Researcher: The site includes an arginine at the very end of the target's chain. The target is a DUF2188 domain-containing protein from an unclassified Mesotoga, and the binder is a nanobody, numbered sequentially.

Target: MDHHEELRKIPSISEEIIENIYHVRPHEGSWIVDHESEERIIHRFDEKDDTITAASELAGSSPEGKLVIHDSKGNVDRDETVRIR

Starting nanobody: DVQLVESGGGLVQAGGSLGLSCAASGTIEGDGPTGWYRQAPGKQREMVATSSSRGRTRYADSAKGRFTISRDNAKNTVYLQMNSLKPEDTAVYYCNYLDPVEKGMIDLYWGQGTQVTVSS

Modelled complex:
């Protein structure tokens, strides 16, 4: 029996938003997935669609996960909320 | 709402073949990316074969030369032909479909899976 309610009760809306945002962007001739608040590359694919699918599984693993999709020039193209159905 | 239903799994001897189907029920608005993934006991789900929205196919190294993904858009069905099966191919096989149905929304659909068992 574990009483960690004090640690679990923090209002974390902004933290959930930050933790749940993944980017799909061009990188060195390929496409990568990285997390909004981290510097490491999580996945790399030659095809943008494969990269979007991998990022979607990551973003959709949490409620209101988001995906920021970049164009081939690196600019933000669109934001998506992801649902796993 | 869309549901994906895999079929075609079963028990097969090593060296044999199986064809898997994934049929979508309901309305699919676009030609989104789709693929086959598998999960063996105690392992993470892994990609086997994908087909991009423009029809470009990709395969995991373990599947190249043995497996073929194809689509029949008129039937909203994706297939995986598996030849030269090995015991290492034993897994539950899942199909998925990524659907950009609404503005600002992506739906990633998964089927419930079909078991493939390859015996020595």
């Amino acid at each position: 029996m574990d009483h960690h309610e004090e640690l679990r009760k923090i209002p974390s809306i902004s933290e959930e938003i930050i933790e749940n945002i993944y980017h799909v962007r061009p990188h060195e001739g390929s496409w990568i997935v990285d997390h909004e608040s981290e510097e490491r590359i999580i996945h790399r694919f030659d095809e943008k669609d494969d990269t979007i699918t991998a990022a979607s599984e990551l973003a959709g693993s949490s409620p209101e996960g988001k995906l920021v999709i970049h164009d081939s020039k690196g600019n933000v193209d669109r934001d998506e909320t992801v649902r796993i159905r | 709402d869309v549901q994906l239903v895999e079929s075609g799994g079963g028990l097969v001897q090593a060296g044999g073949s199986l064809g898997l189907s994934c049929a979508a029920s309901g309305t699919i608005e676009g030609d989104g990316p789709t693929g086959w993934y598998r999960q063996a006991p105690g392992k993470q789900r892994e990609m086997v074969a994908t087909s991009s929205s423009r029809g470009r196919t990709r395969y995991a190294d373990s599947a190249k030369g043995r497996f073929t993904i194809s689509r029949d858009n008129a039937k909203n069905t994706v297939y995986l032909q598996m030849n030269s099966l090995k015991p290492e191919d034993t897994a539950v096989y899942y199909c998925n479909y990524l659907d950009p149905v609404e503005k600002g929304m992506i739906d990633l659909y998964w089927g419930q899976g079909t078991q493939v068992t390859v015996s020595s």

How do they meet?

Modeller: All structures and binding changes here are computed, not measured. The nanobody's CDR3 pairs backbone to backbone with target T81, R83 and that terminal R85, while CDR1 and CDR2 face an acidic patch of target E47, D49 and D50. Replacements are always in the nanobody, and the residues they touch are the target's.

Researcher: What about V to S at position 101, a CDR3 residue without steady contacts?

Modeller: Computed binding goes up sharply, and this mutant becomes the parent sequence. Serine makes no steady contact either, but nanobody E102 gains a salt bridge to target R83, and W110 a hydrogen bond to target E57. The effect is probably indirect, through loop shape.

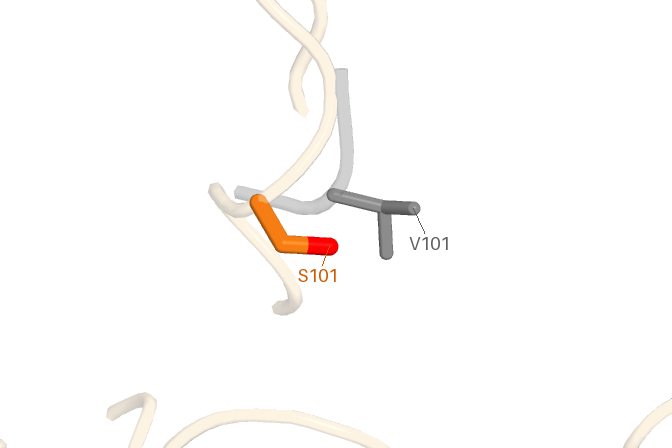
V to S at position 101, with no target residue nearby; close-ups show old side chains gray, new ones orange and target residues blue. The close-ups each come from a single predicted structure, whose polar contacts are dashed; the discussion ignores those that don't recur across predictions.

Researcher: And I to Y at position 106 with L to M at position 108? In CDR3, I106 touches E80 and V82, L108 touches S56 and E57, and both pair with the target strand.

Modeller: The predicted effect is strongly negative. The nanobody shifts, leaving tyrosine on I69 and methionine on S56. Losing the strand pairing may explain it, though neither replacement is isolated.

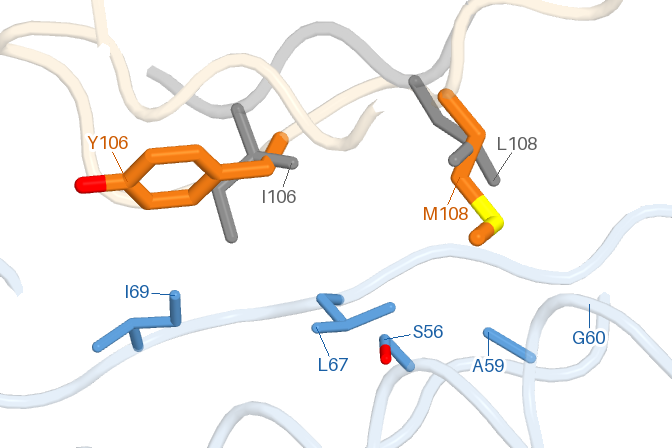
I to Y at position 106 and L to M at position 108, near target S56 and I69.

Researcher: Take S to N at position 52, R to S at position 58, M to T at position 105 and I to Y at position 106. In CDR2, S52 touches D49 and R58 bridges to D46; M105 lies against T81 and R83, and I106 against E80 and V82.

Modeller: This is predicted to improve binding, and all four enter the parent sequence. Asparagine stays on D49, serine hydrogen-bonds to D50, and threonine stays on R83. Tyrosine keeps the pairing, reaches hydrophobic I52, L67 and I69, and hydrogen-bonds to R78. That suits a ring with a polar tip, but credit belongs to the group.

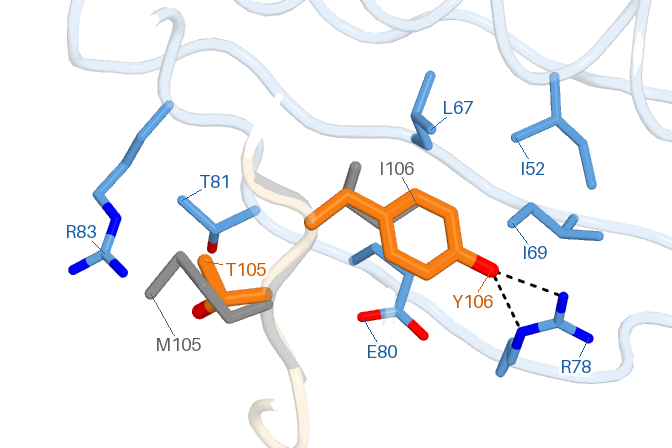
M to T at position 105 and I to Y at position 106, with target I52, L67, I69, R78 and R83.

Researcher: What of S to F at position 53, G to Y at position 104, D to E at position 107 and Y to N at position 109? CDR2's S53 hydrogen-bonds to D49; in CDR3, G104 pairs with T81, D107 bridges to R83 and R85, and Y109 rests on R85.

Modeller: Computed binding falls steeply, and no reliable arrangement emerges. Rings replacing small residues might crowd the interface.

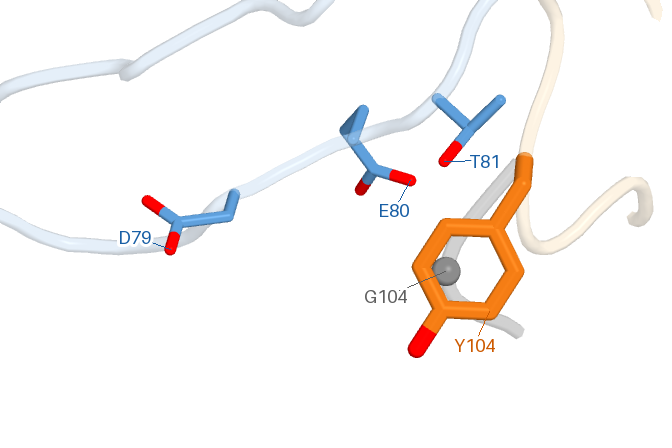
G to Y at position 104, beside target D79, E80 and T81.

Researcher: Consider P to I at position 33, R to G at position 56, P to F at position 100 and Y to I at position 106. CDR1's P33 touches D49, CDR2's R56 bridges to E47, CDR3's P100 is free, and Y106 covers the hydrophobic patch.

Modeller: The set is predicted to be neutral and is not kept. I33 still touches D49, glycine loses E47, and I106 leaves the patch, while phenylalanine reaches I52 and R78. Gains and losses may cancel.

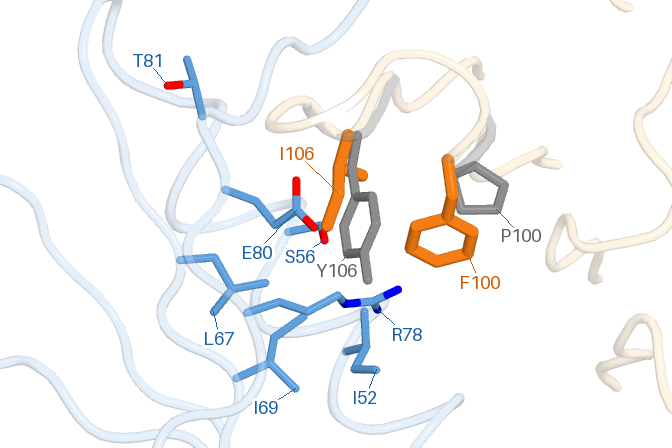
P to F at position 100 and Y to I at position 106, with target I52, R78 and E80.

Researcher: How about T to S at position 50, L to P at position 98, Y to F at position 106 and L to I at position 108? CDR2's T50 hydrogen-bonds to D50, CDR3's L98 touches I52, and Y106 and L108 pair with the strand.

Modeller: They are predicted to be highly deleterious, leaving the placement uncertain. Proline could distort CDR3, but any of them may contribute.

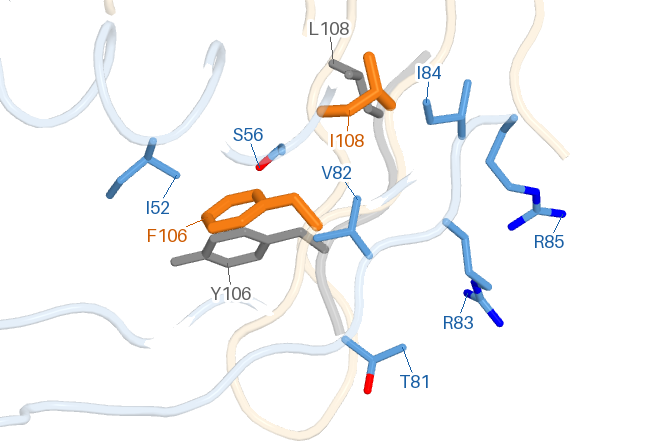
Y to F at position 106 and L to I at position 108, along target T81 to R85.

Researcher: And P to H at position 33, T to V at position 50, T to S at position 105 and L to T at position 108? The originals contact D49, D50, R83 and the S56, E57 and I84 surface, respectively.

Modeller: Computed binding drops heavily, without a dependable model of the complex. Valine lacks the hydroxyl for D50, and threonine offers less hydrophobic surface than leucine; either might matter.

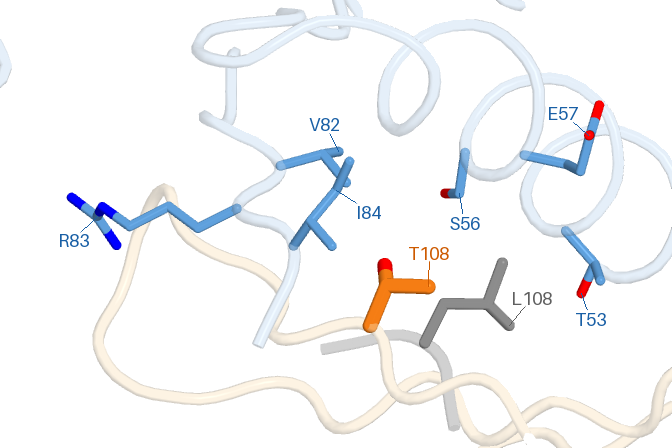
L to T at position 108, near target S56, E57 and I84.

Researcher: What about just E to Y at position 102, where CDR3's glutamate bridges to R83?

Modeller: It is predicted to impair binding severely, and the nanobody finds no convincing position. Tyrosine removes the charge, but its bulk or its effect on the loop could also be responsible.

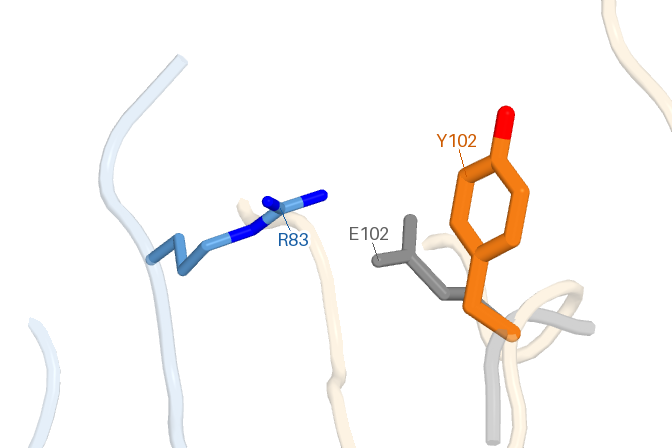
E to Y at position 102, beside target R83.

Researcher: Suppose we combine N to S at position 52, which touches D49, with Y to R at position 109, which rests on R85.

Modeller: The predicted effect is very negative. The nanobody binds differently in the model, with serine hydrogen-bonding to D49 and arginine lacking a steady partner. Earlier parent sequences carry that serine, and the contacts leave the cause unclear.

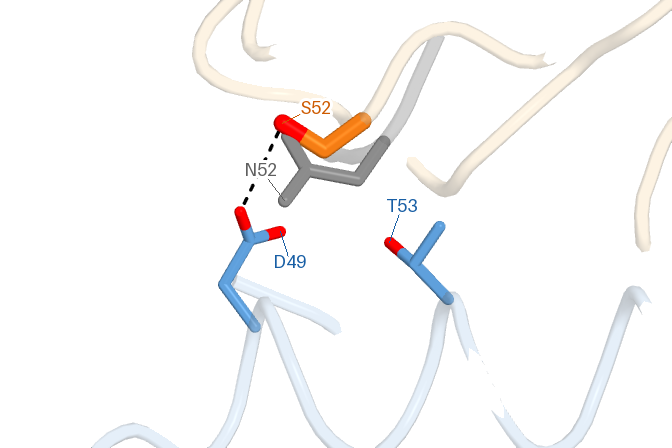
N to S at position 52, with target D49 and T53.

Researcher: And L to Y at position 98, which lies against target I52?

Modeller: Computed binding goes down. Tyrosine meets S56 and V82 instead, and the nanobody shifts, its framework D1 and R45 losing salt bridges to target R85 and E57. The ring may be too large here.

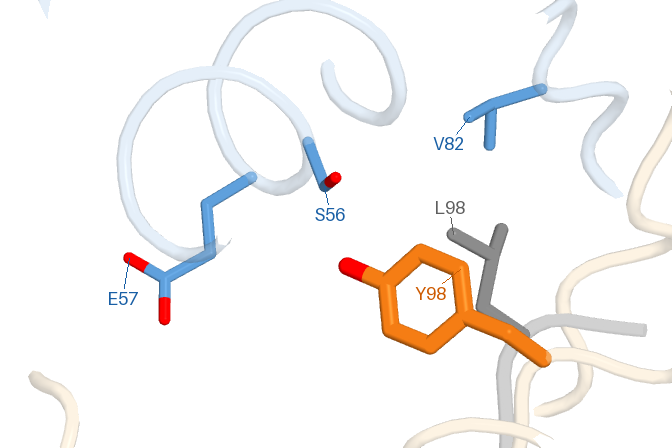
L to Y at position 98, with target S56, E57 and V82.

Researcher: What of T to P at position 105 and D to S at position 107? T105 has a backbone hydrogen bond to E80, and D107 bridges to R83 and R85.

Modeller: The pair is predicted to be strongly deleterious, with no trustworthy arrangement. Proline lacks a backbone amide hydrogen and may disrupt the strand, while serine gives up the charge.

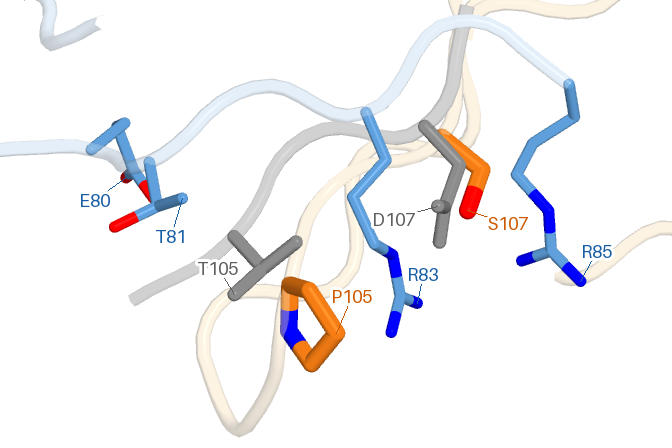
T to P at position 105 and D to S at position 107, with target E80, R83 and R85.

Researcher: How about N to F at position 52 and S to N at position 58, which contact D49 and D50 respectively?

Modeller: They are predicted to impair binding. Phenylalanine lies against both aspartates, and nanobody positions 50 and 58 stop hydrogen-bonding to target D50. Mere contact probably serves a carboxylate less well than hydroxyls do.

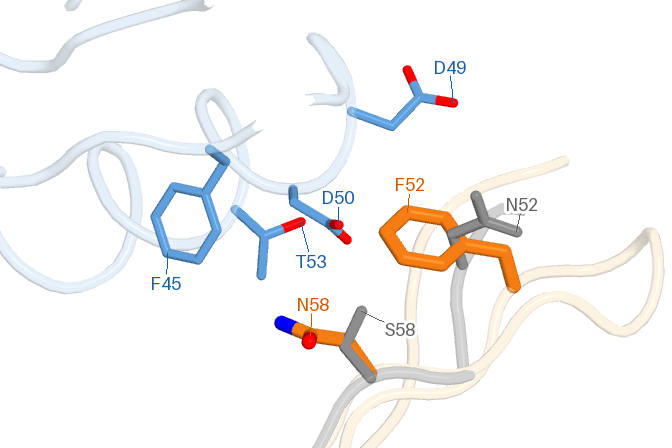
N to F at position 52 and S to N at position 58, near target D49 and D50.

Researcher: Take T to M at position 34 in CDR1 and P to F at position 100. Neither original has a steady contact.

Modeller: This mutant is predicted to be beneficial and becomes the parent sequence. Methionine makes no steady contact, while phenylalanine settles on D49 and I52, and nanobody L98 gains target T53. Added packing is a plausible reason, though methionine could help indirectly.

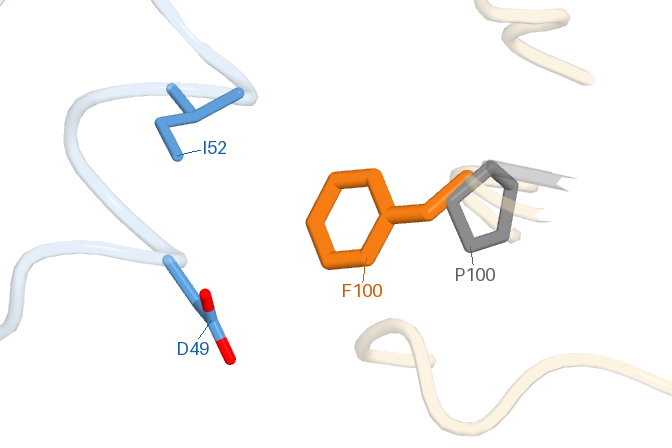
P to F at position 100, with target D49 and I52.

Researcher: Consider P to T at position 33, R to K at position 56, S to F at position 58 and Y to S at position 109. P33 touches D49, R56 now bridges to E47, D49 and D50, S58 hydrogen-bonds to D50, and Y109 rests on R85.

Modeller: Computed binding goes far down. The nanobody moves to another surface, with threonine at E36, lysine at D34, phenylalanine around H27 and serine unengaged. A weakened hold on the acidic patch may be why.

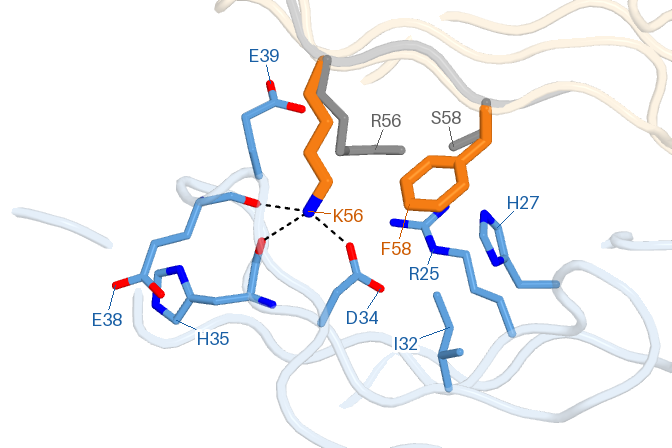
R to K at position 56 and S to F at position 58, with target R25, H27 and D34.

Researcher: And D to Q at position 107 alone, at the salt bridges to R83 and R85?

Modeller: The predicted effect is neutral, so aspartate stays. Glutamine touches R83 and hydrogen-bonds to R85. Nanobody E102 loses its salt bridge too, so neither bridging role appears essential.

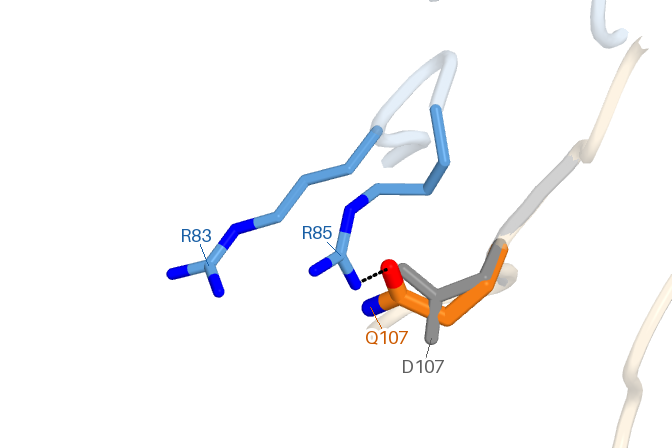
D to Q at position 107, with target R83 and R85.

Researcher: What about N to Q at position 96, F to Y at position 100, Y to W at position 106 and D to W at position 107? In CDR3, N96 grazes T53, F100 and Y106 share I52, and D107 meets both arginines.

Modeller: The predicted effect is strongly negative. Glutamine only brushes T53 and E57, tyrosine turns to E80, W106 loses L67 and I69, and W107 lies along R83 to R85. Pairing at 106 survives, but the combined bulk may loosen contacts with the acidic patch.

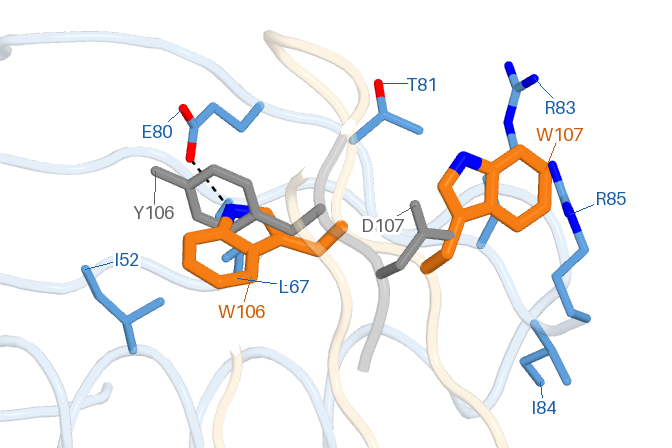
Y to W at position 106 and D to W at position 107, with target I52, E80, R83 and R85.

Researcher: Then P to I at position 33, E to P at position 102, Y to I at position 106 and L to M at position 108? The originals touch D49, R83, the hydrophobic patch and the S56 region, respectively.

Modeller: Computed binding declines. I33 keeps D49, proline loses R83, I106 retreats to E80 and V82, and methionine adds T53. The pairing holds, so packing lost around target F45 and D50 may contribute.

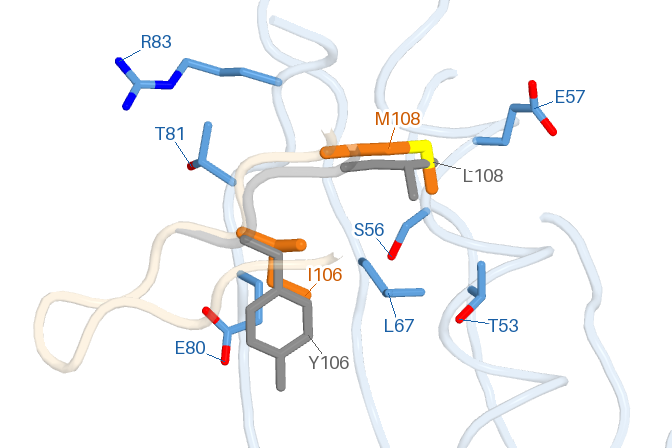
Y to I at position 106 and L to M at position 108, with target T53, S56, E80 and R83.

Researcher: What of Y to S at position 106 alone, where the ring touches I52, L67 and I69?

Modeller: It is predicted to be neutral, and tyrosine stays. Serine keeps the pairing and hydrogen-bonds to E80, while nanobody F100 and E102 pick up target R78. The backbone here seems more important than the ring.

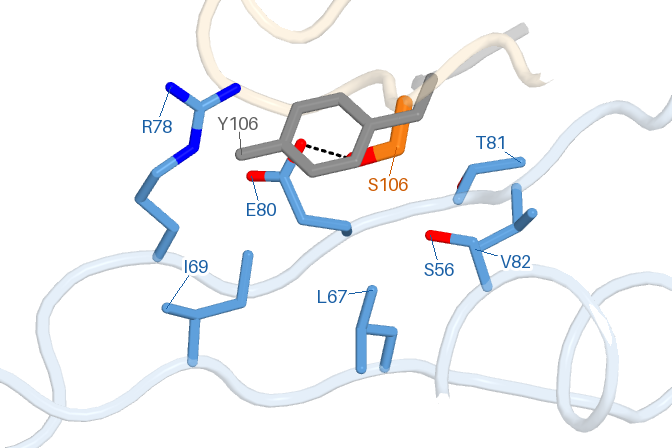
Y to S at position 106, with target L67, I69, R78 and E80.

Researcher: And R to N at position 56 with Y to R at position 109, which meet the acidic patch and R85 respectively?

Modeller: Computed binding is about unchanged, and neither is kept. Asparagine touches E47 without salt bridges, and arginine rests on R85 despite the like charge. Both positions seem tolerant in this setting.

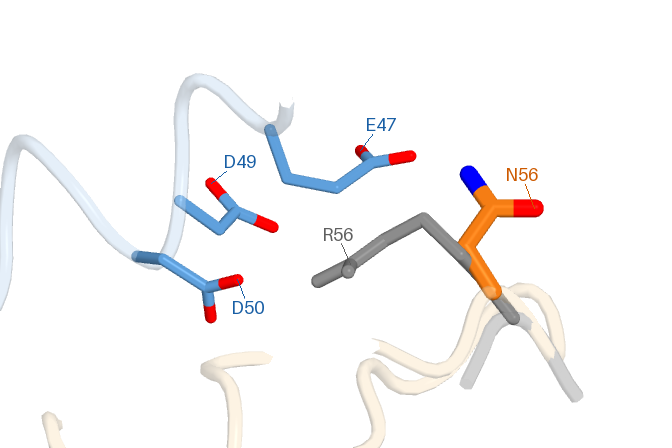
R to N at position 56, with target E47, D49 and D50.

Researcher: Which design is best overall?

Modeller: The parent sequence carrying M34, N52, S58, F100, S101, T105 and Y106. Its modelled interface is confident, and its predicted binding is far above the start.

Final nanobody: DVQLVESGGGLVQAGGSLGLSCAASGTIEGDGPMGWYRQAPGKQREMVATSNSRGRTSYADSAKGRFTISRDNAKNTVYLQMNSLKPEDTAVYYCNYLDFSEKGTYDLYWGQGTQVTVSS

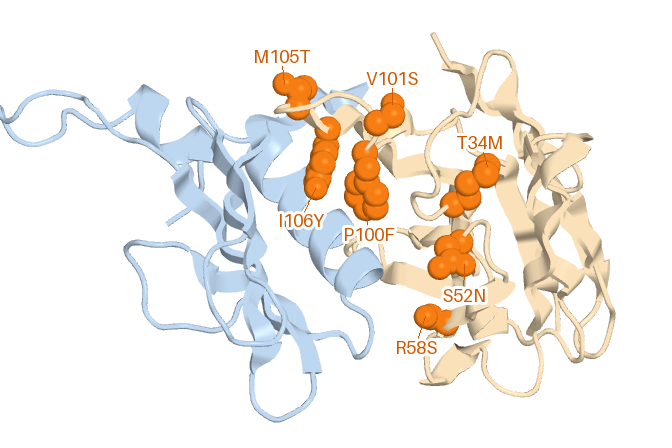
The final complex, target pale blue and nanobody pale orange, with side chains that differ from the start as orange spheres.

Researcher: So what does this target want?

Modeller: The predictions favor a CDR3 that pairs with target T81, R83 and R85 through nanobody positions 104 to 110, with leucine at 108 and either tyrosine or serine at 106. They favor leucine at 98 and phenylalanine at 100 against target I52, serine at 101, and small hydroxyl side chains at 50 and 58 for target D50. Glutamate at 102 is worth keeping, while charge at 56 and 107 looks dispensable. They disfavor tyrosine at 98 or 102 and, less certainly because these come in combinations, proline at 98, 102 or 105 and aromatic rings at 52, 53 or 58 beside the acidic patch.